# Exploring a nanobody interface with a YciI family protein

The target was a YciI family protein from Telluribacter.

Target sequence: MLYVIHAYDYTDEQALQRRLEVRPQHLETVRQLKADGHFVIGGALLSPDDQMIGSMMVVDFADETSLRQWLDHDPYVQGRVWEKIDVKPFREAKV

Starting nanobody, numbered sequentially along the chain: QVQLQESGGGLVQAGGSLRLSCAASGNISSLGYMGWYRQAPGKEREFVAAINTRGDTYYADSVKGRFTISRDNAKNTVYLQMNSLKPEDTAVYYCASEVLGYWGQGTQVTVSS

The two are predicted to dock like this:
Amino acid sequence: MLYVIHAYDYTDEQALQRRLEVRPQHLETVRQLKADGHFVIGGALLSPDDQMIGSMMVVDFADETSLRQWLDHDPYVQGRVWEKIDVKPFREAKV
Amino acid sequence: QVQLQESGGGLVQAGGSLRLSCAASGNISSLGYMGWYRQAPGKEREFVAAINTRGDTYYADSVKGRFTISRDNAKNTVYLQMNSLKPEDTAVYYCASEVLGYWGQGTQVTVSS
């Protein structure tokens, strides 16, 4: 099942610093997710001023429960980078 | 594909200076944040410095005031000027971007006391 994830960063003065500091661990987790066949596409959401303010990912998991369990171990969750995580089932348009 | 190539590492005595370069093969403006991370023997990779496309800079506390990151979009290159080097700065330094999810070989910096 495809899921789209919109994650929104904290907005305090140190939020971007925390994102930059834990990003290597986050990218390793995503690289492993891709190697396991669960990752479709993802990246940083940007403000109009080119600041990283969140993340979007499209992933393939059996159900939302298994996805939520995986997300709980993401360095951006554990490191207080992502404040809120929205998960929706997703169907790709064929164009 | 855009690739990143680090250079400028070497052996230097404590108190000395080095300048690292990260050249991108392609349009650096599409790479977003550019930065430097380092990994010392037996330690995890840690954040050093970053710069966005507008020139705003960010530094780890351990290097603030000693290191300066800069960006030359015309040359598709990011620089790390490292002054007042300490033995604790000894590490392999890796260039990274917002969009590239892999690490190159890095460049070795060794600071002797």

All structures and changes in binding described here were predicted by computation, and none was measured.

## Step 1: T53Y

Thr53, in the binder's CDR2 loop, hydrogen-bonded to target Asp50. With tyrosine in its place, the design was predicted to bind far worse. No reliable pose emerged, so the new contacts were unknown, but a bulky ring may not fit where the short threonine reached its partner.

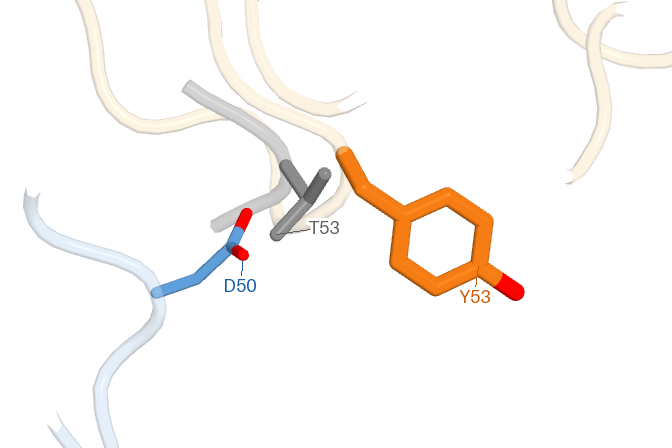
T53Y beside target Asp50, with the old side chain in gray, the new one in orange and the target in blue. Throughout, dashed lines are the polar contacts of just the one model drawn; the text counts only contacts that most of the models share.

## Step 2: A50G/R54N

In CDR2, Ala50 rested against target Leu20, and Arg54 formed a salt bridge with target Asp49. Swapping both was expected to reduce affinity. The variant could not be placed with confidence. Losing a hydrophobic methyl group, a positive charge or both may have been responsible.

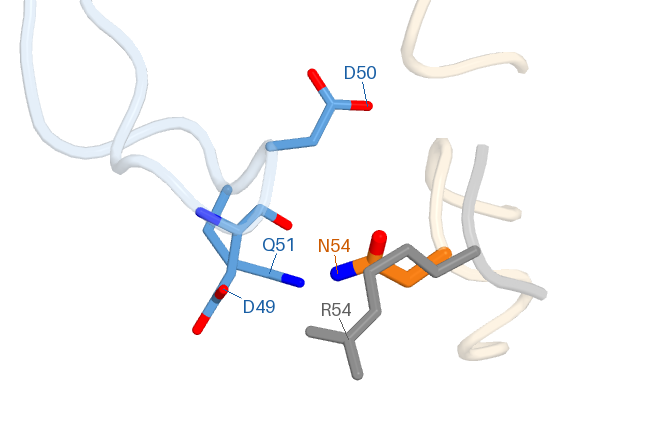
R54N, with the variant overlaid on the earlier pose, near target Asp49, Asp50 and Gln51.

## Step 3: T53R/R54Y

These swaps replaced Thr53 and Arg54, the binder's partners for Asp50 and Asp49 in a target loop. Predicted affinity was lower, and the starting design remained the parent. The pose was again uncertain, but moving the arginine one position along apparently could not replace the original arrangement.

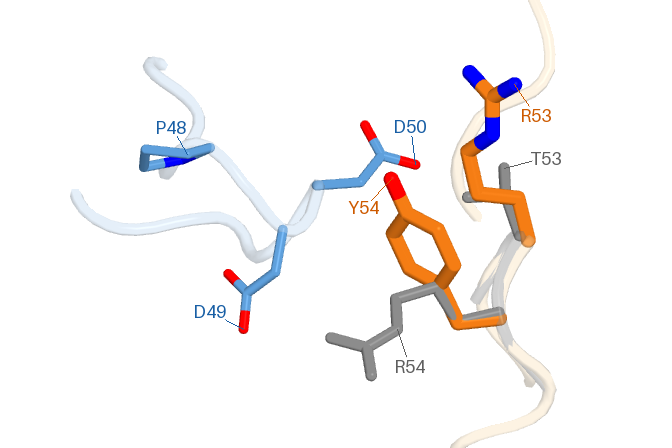
T53R/R54Y with target Pro48, Asp49 and Asp50.

## Step 4: L100G/G101V

In CDR3, Leu100 only grazed target Leu27, while Gly101 lightly touched target Leu27 and Arg31. The double swap was predicted to bind better and became the parent.

The Gly100 backbone hydrogen-bonded to target Arg31, whereas Val101 made only marginal contacts. Binder Tyr33 gained a bond to the backbone of target Met52, although binder Glu98 stopped packing against that residue. Glycine's flexibility may have let the loop settle against the helix, but neither swap was tested alone.

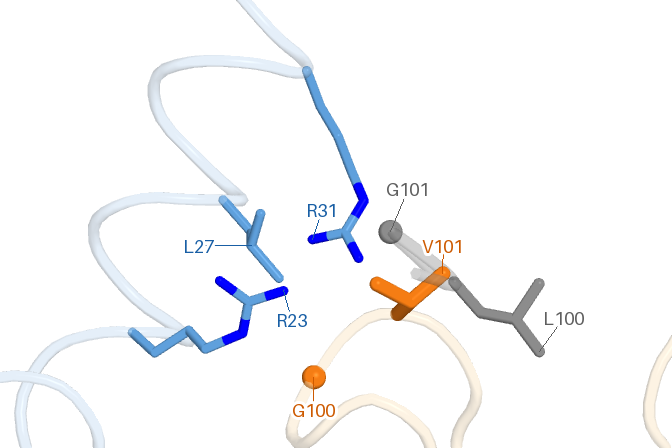
L100G/G101V with target Arg23, Leu27 and Arg31.

## Step 5: E98Y/V101W

Binder Glu98 bonded through its backbone to target Arg23, and Val101 skimmed target Arg23, Leu27 and Arg31. Making both aromatic was expected to reduce affinity.

Tyr98 kept the backbone bond and packed against target Leu20, Arg23 and Met52, while Trp101 reached target Leu27 and Val30. However, binder Tyr33 and Tyr58 lost hydrogen bonds. The added packing perhaps failed to repay the disturbance elsewhere.

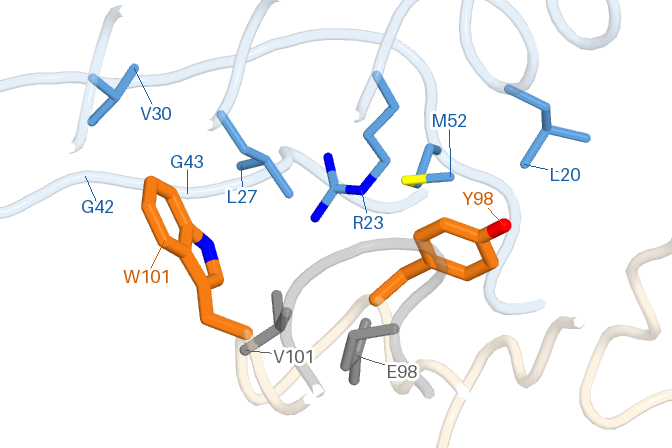
E98Y/V101W among target Leu20, Arg23, Leu27, Val30, Gly42, Gly43 and Met52.

## Step 6: V99S

Val99 in CDR3 lay against target Leu20 and Arg23, with a backbone hydrogen bond to the latter. Predicted affinity was higher with serine, and this swap was carried forward.

Ser99 nestled against target Arg23 and Pro24. Binder Glu98 gained a salt bridge with target Arg23, and binder Tyr33 traded its bond to target Met52 for packing against target Leu20. The smaller side chain probably helped by making room for its neighbors.

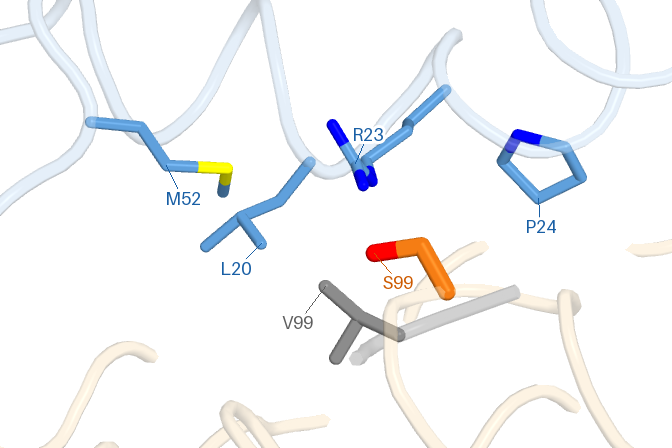
V99S with target Leu20, Arg23, Pro24 and Met52.

## Step 7: Y59V/S99V

Tyr59 in CDR2 brushed target Gln17, and Ser99 contacted target Arg23 and Pro24. With valine at both positions, the design was predicted to bind worse.

Val59 made a backbone bond to target Gln17, and Val99 recovered its earlier contacts, but the binder's Glu98 salt bridge disappeared. This mirrored step 6, making position 99 the likelier cause.

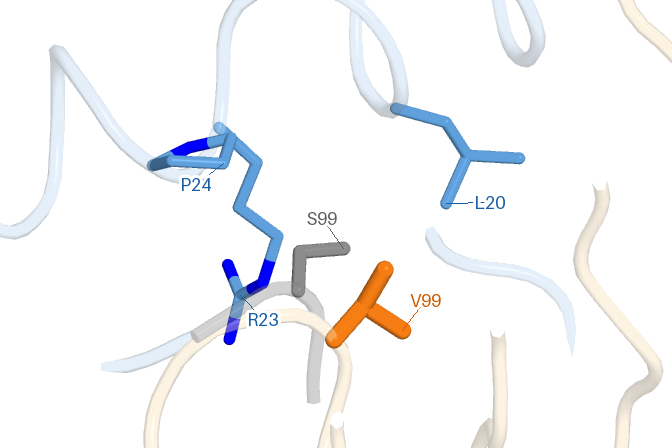
S99V with target Leu20, Arg23 and Pro24.

## Step 8: R54H/Y59K

In the parent, Arg54 lay against target Asp49 and Asp50 and bonded to the Asp49 backbone, while Tyr59 hardly reached target Gln17. The swaps left predicted affinity about the same, and the parent was retained.

His54 touched the aspartates only faintly, and the Lys59 backbone bonded to target Gln17. Either the changes offset each other or neither mattered much.

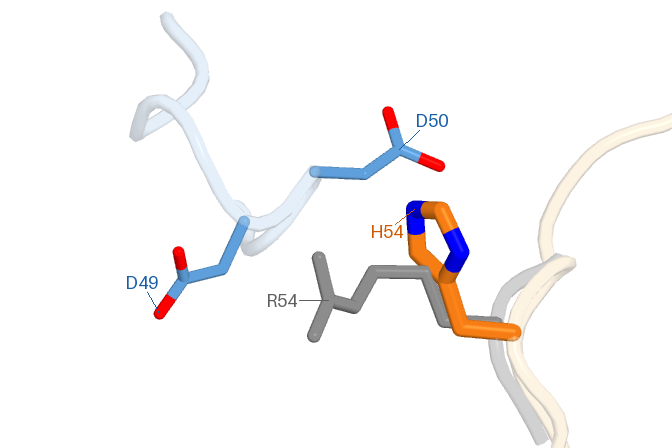
R54H beside target Asp49 and Asp50.

## Step 9: R54Q

This time Arg54, the binder residue lying across target Asp49 and Asp50, was swapped alone. The variant was predicted to bind about as well as the parent and was not adopted. Gln54 scarcely touched either aspartate, suggesting that the arginine's charge and contacts contributed little in this parent.

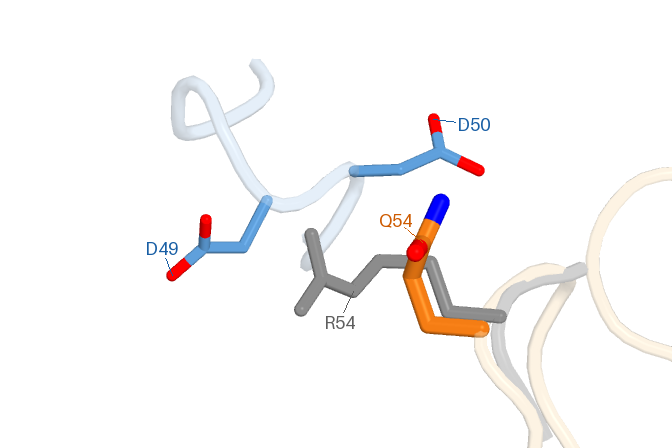
R54Q beside target Asp49 and Asp50.

## Step 10: Y33T/Y58N

Tyr33 in CDR1 packed against target Leu20 and Met52. Tyr58 in CDR2 covered target Leu16 and Leu20 and hydrogen-bonded to target Gln51. Replacing both was expected to reduce affinity sharply.

Thr33 merely grazed target Asp50, while Asn58 still met both leucines. Binder Asn52 gained bonds to the target loop, but binder Ser99 lost its packing. Small polar residues probably covered this hydrophobic patch poorly, though their separate effects were unresolved.

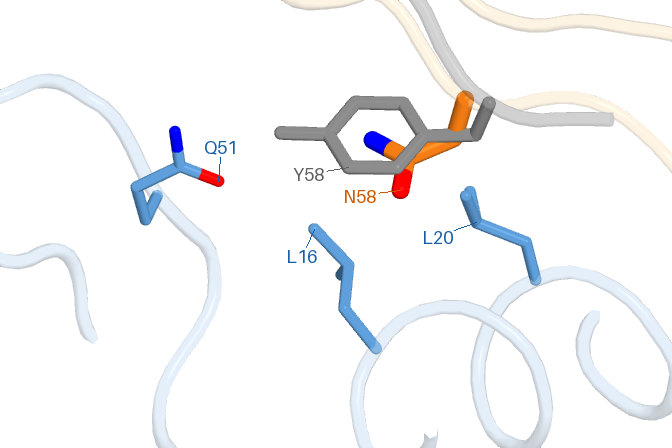
Y58N with target Leu16, Leu20 and Gln51.

## Step 11: Y58D/G100A

Binder Tyr58 contacted target Leu16, Leu20 and Gln51, and the Gly100 backbone bonded to target Arg31. After the swaps, predicted affinity was far lower.

Asp58 kept only the contact with target Leu20, Ala100 had no stable partner, and the binder's Glu98 salt bridge was lost. A charge beside leucine could be costly, as could a methyl group that restricts the CDR3 backbone.

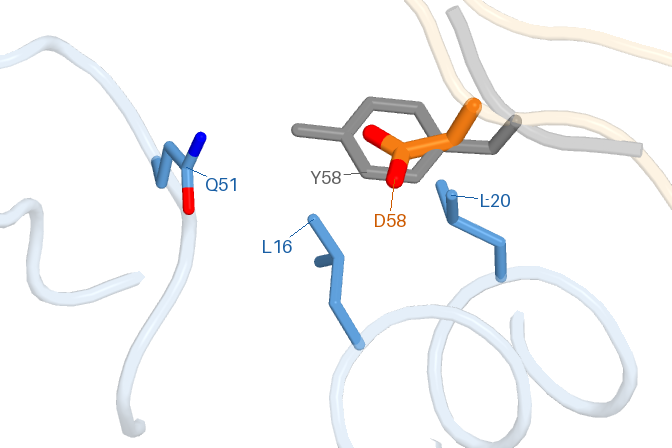
Y58D with target Leu16, Leu20 and Gln51.

## Step 12: S99R

Binder Ser99 sat against target Arg23 and Pro24. The arginine variant was predicted to bind far worse.

Arg99 found no lasting contact, and the links from binder Glu98 to target Arg23 (the salt bridge) and from binder Gly100 to target Arg31 both broke. A long, positive side chain was probably unsuited to a close fit beside the target's own arginines.

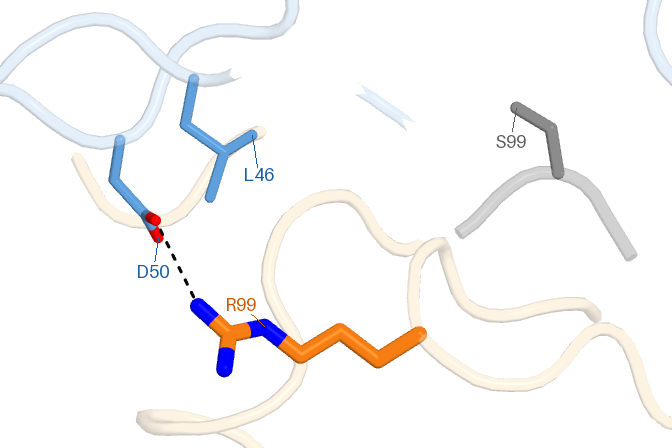
S99R, with the old binder overlaid on the new pose, near target Leu46 and Asp50.

## Step 13: R54S/G100N

Binder Arg54 contacted target Asp49 and Asp50, while Gly100 bonded to target Arg31. This pair of swaps was expected to reduce affinity.

Ser54 just reached target Asp49, Asn100 made no consistent contact, and the binder's Glu98 salt bridge was lost again. Because step 9 showed that Arg54 was replaceable, losing the glycine seemed the likelier cause.

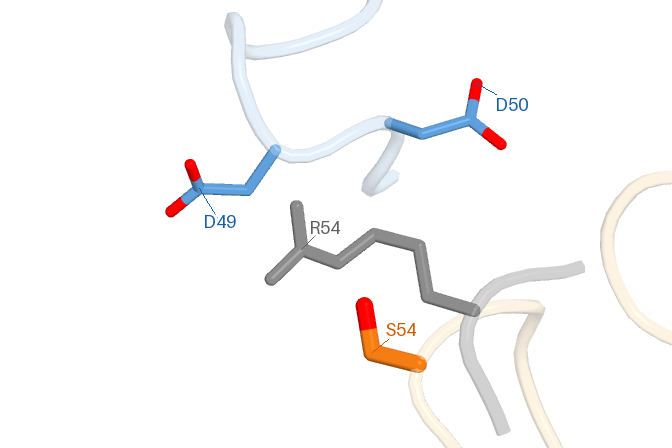
R54S beside target Asp49 and Asp50.

## Step 14: R54G/S99D

Arg54 joined the parent to target Asp49 and Asp50, and Ser99 to target Arg23 and Pro24. Predicted affinity was much lower with both replaced.

Gly54 had no steady contact, and Asp99 only brushed target Arg23 despite their opposite charges. Aspartate may have been too costly to strip of water here, or glycine may have loosened CDR2.

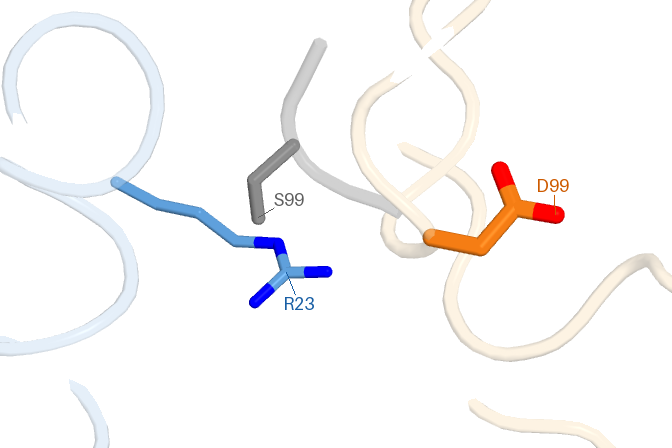
S99D, with the old binder overlaid on the new pose, near target Arg23.

## Step 15: G100Y

Binder Gly100, whose backbone bonded to target Arg31, was now swapped alone. The design was predicted to bind far worse.

Tyr100 made no stable contact, the binder's Glu98 salt bridge broke, and binder Tyr33 left target Leu20. Together with the alanine and asparagine variants, this suggested that CDR3 needed glycine's small size or backbone freedom.

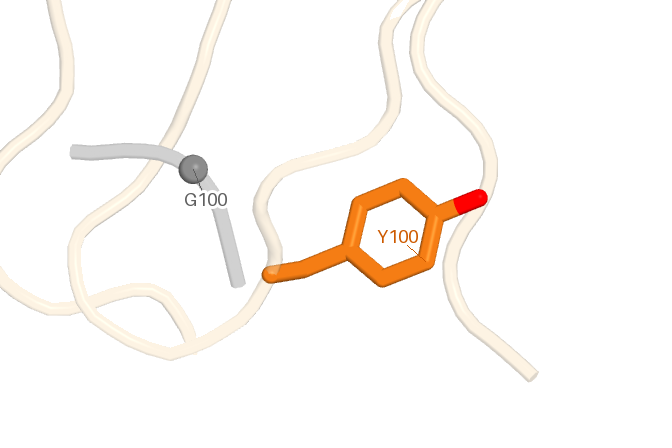
G100Y, with the old binder overlaid on the new pose and no target residue close enough to draw.

## Step 16: Y33L

The ring of binder Tyr33 rested on target Leu20 and Met52. Leucine in its place was expected to reduce affinity greatly.

Leu33 still met target Leu20 but missed Met52, and binder Ala50 lost its packing too. Hydrophobicity alone seemed insufficient: like threonine earlier, leucine probably lacked the ring's reach and breadth.

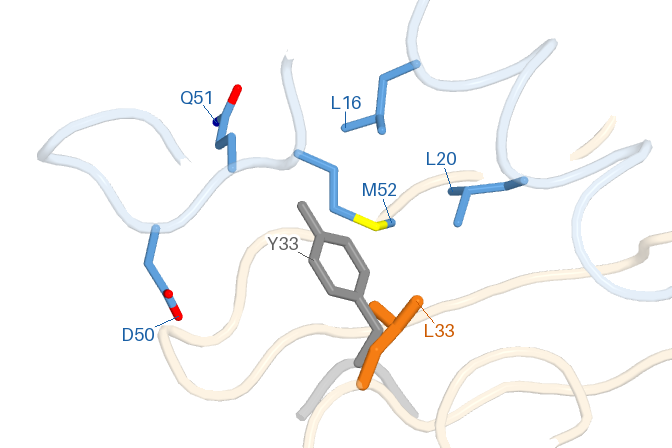
Y33L among target Leu16, Leu20, Asp50, Gln51 and Met52.

## Step 17: G100Y/V101Y

In the parent, Gly100 bonded to target Arg31, and Val101 lightly touched target Leu27 and Arg31. With tyrosine at both positions, predicted affinity was far lower.

Tyr101 packed against target Leu27 and made its own backbone bond to target Arg31. Tyr100 remained without a partner, and the binder's Glu98 salt bridge was absent. The new contacts apparently could not compensate for losing glycine.

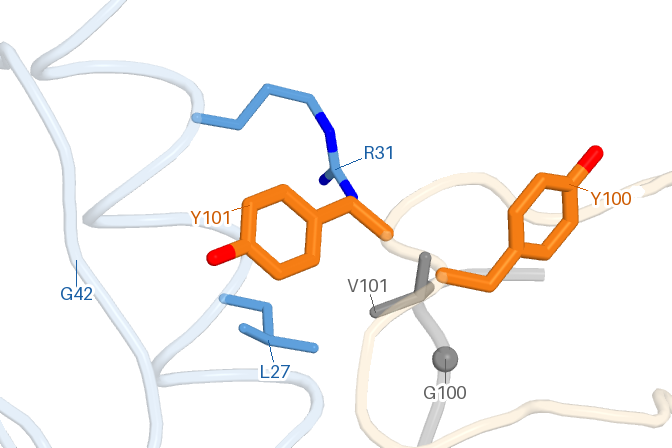
G100Y/V101Y with target Leu27, Arg31 and Gly42.

## Step 18: A50W/R54A

Binder Ala50 touched target Leu20, and Arg54 lay along target Asp49 and Asp50. The double variant was predicted to bind much worse.

Trp50 still contacted target Leu20, while Ala54 had no steady partner. Binder Tyr33 lost its hold on that leucine, and binder Glu98 lost its salt bridge. Tryptophan may have crowded the interface, although its effect was not isolated.

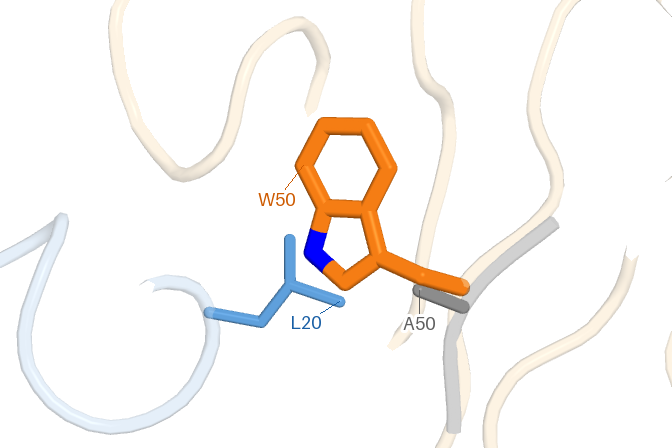
A50W beside target Leu20.

## Step 19: D56S/Y58V

Asp56 in CDR2 grazed target Gln51, while Tyr58 hydrogen-bonded to that residue and covered target Leu16 and Leu20. These swaps were expected to enhance affinity, and both were kept.

Ser56 remained peripheral, and Val58 packed against target Leu16, Gln17 and Leu20. Binder Asn52 gained bonds to the backbone of target Asp49 and Asp50, and binder Tyr33 shifted from target Leu20 to Gln51. Unlike asparagine or aspartate, valine offered the leucines a nonpolar surface. Removing a negative charge near the acidic target loop may also have helped, so neither swap could take sole credit.

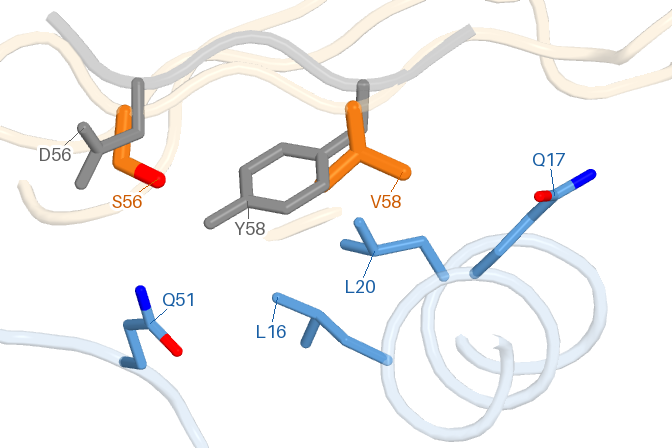
D56S/Y58V with target Leu16, Gln17, Leu20 and Gln51.

## The final design and what the target wants

The best design came from step 19. It carried D56S/Y58V/V99S/L100G/G101V and was predicted to bind far better than the starting nanobody, with a confidently modelled interface.

Final sequence: QVQLQESGGGLVQAGGSLRLSCAASGNISSLGYMGWYRQAPGKEREFVAAINTRGSTVYADSVKGRFTISRDNAKNTVYLQMNSLKPEDTAVYYCASESGVYWGQGTQVTVSS

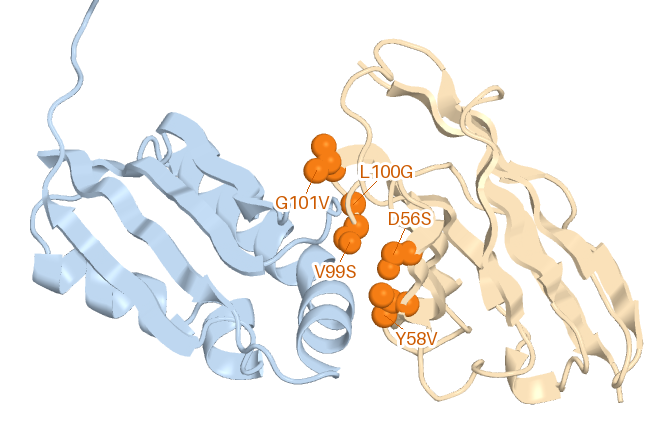
The final complex, with the target in pale blue, the binder in pale orange and side chains that differ from the start as orange spheres.

The predictions favored well-fitted hydrophobic cover for target Leu16, Leu20 and Met52. On the binder, that meant a tyrosine ring at 33, a small alanine at 50 and a nonpolar valine at 58, the last paired with serine at 56. Framework residues Tyr37, Phe47, Asp61 and Trp103 also contacted the target between Gln17 and Pro24, but were never varied.

Along target Arg23 to Arg31, the predictions favored a compact CDR3. Glu98 supplied the salt bridge, small Ser99 appeared to leave room for it, Gly100 provided a backbone bond, and Val101 met target Leu27. At target Asp49 and Asp50, the binder's short polar Asn52 and Thr53 supplied hydrogen bonds, while position 54 tolerated glutamine.

The clearest things to avoid, each predicted from a single swap, were bulky residues at binder positions 53, 99 or 100 and loss of the ring at 33. Paired swaps argued more tentatively against tryptophan at 50, small polar residues at 58, aspartate at 99, and aromatics at 98 and 101. Overall, the predictions favored side chains that let neighboring contacts form over those that simply added bulk.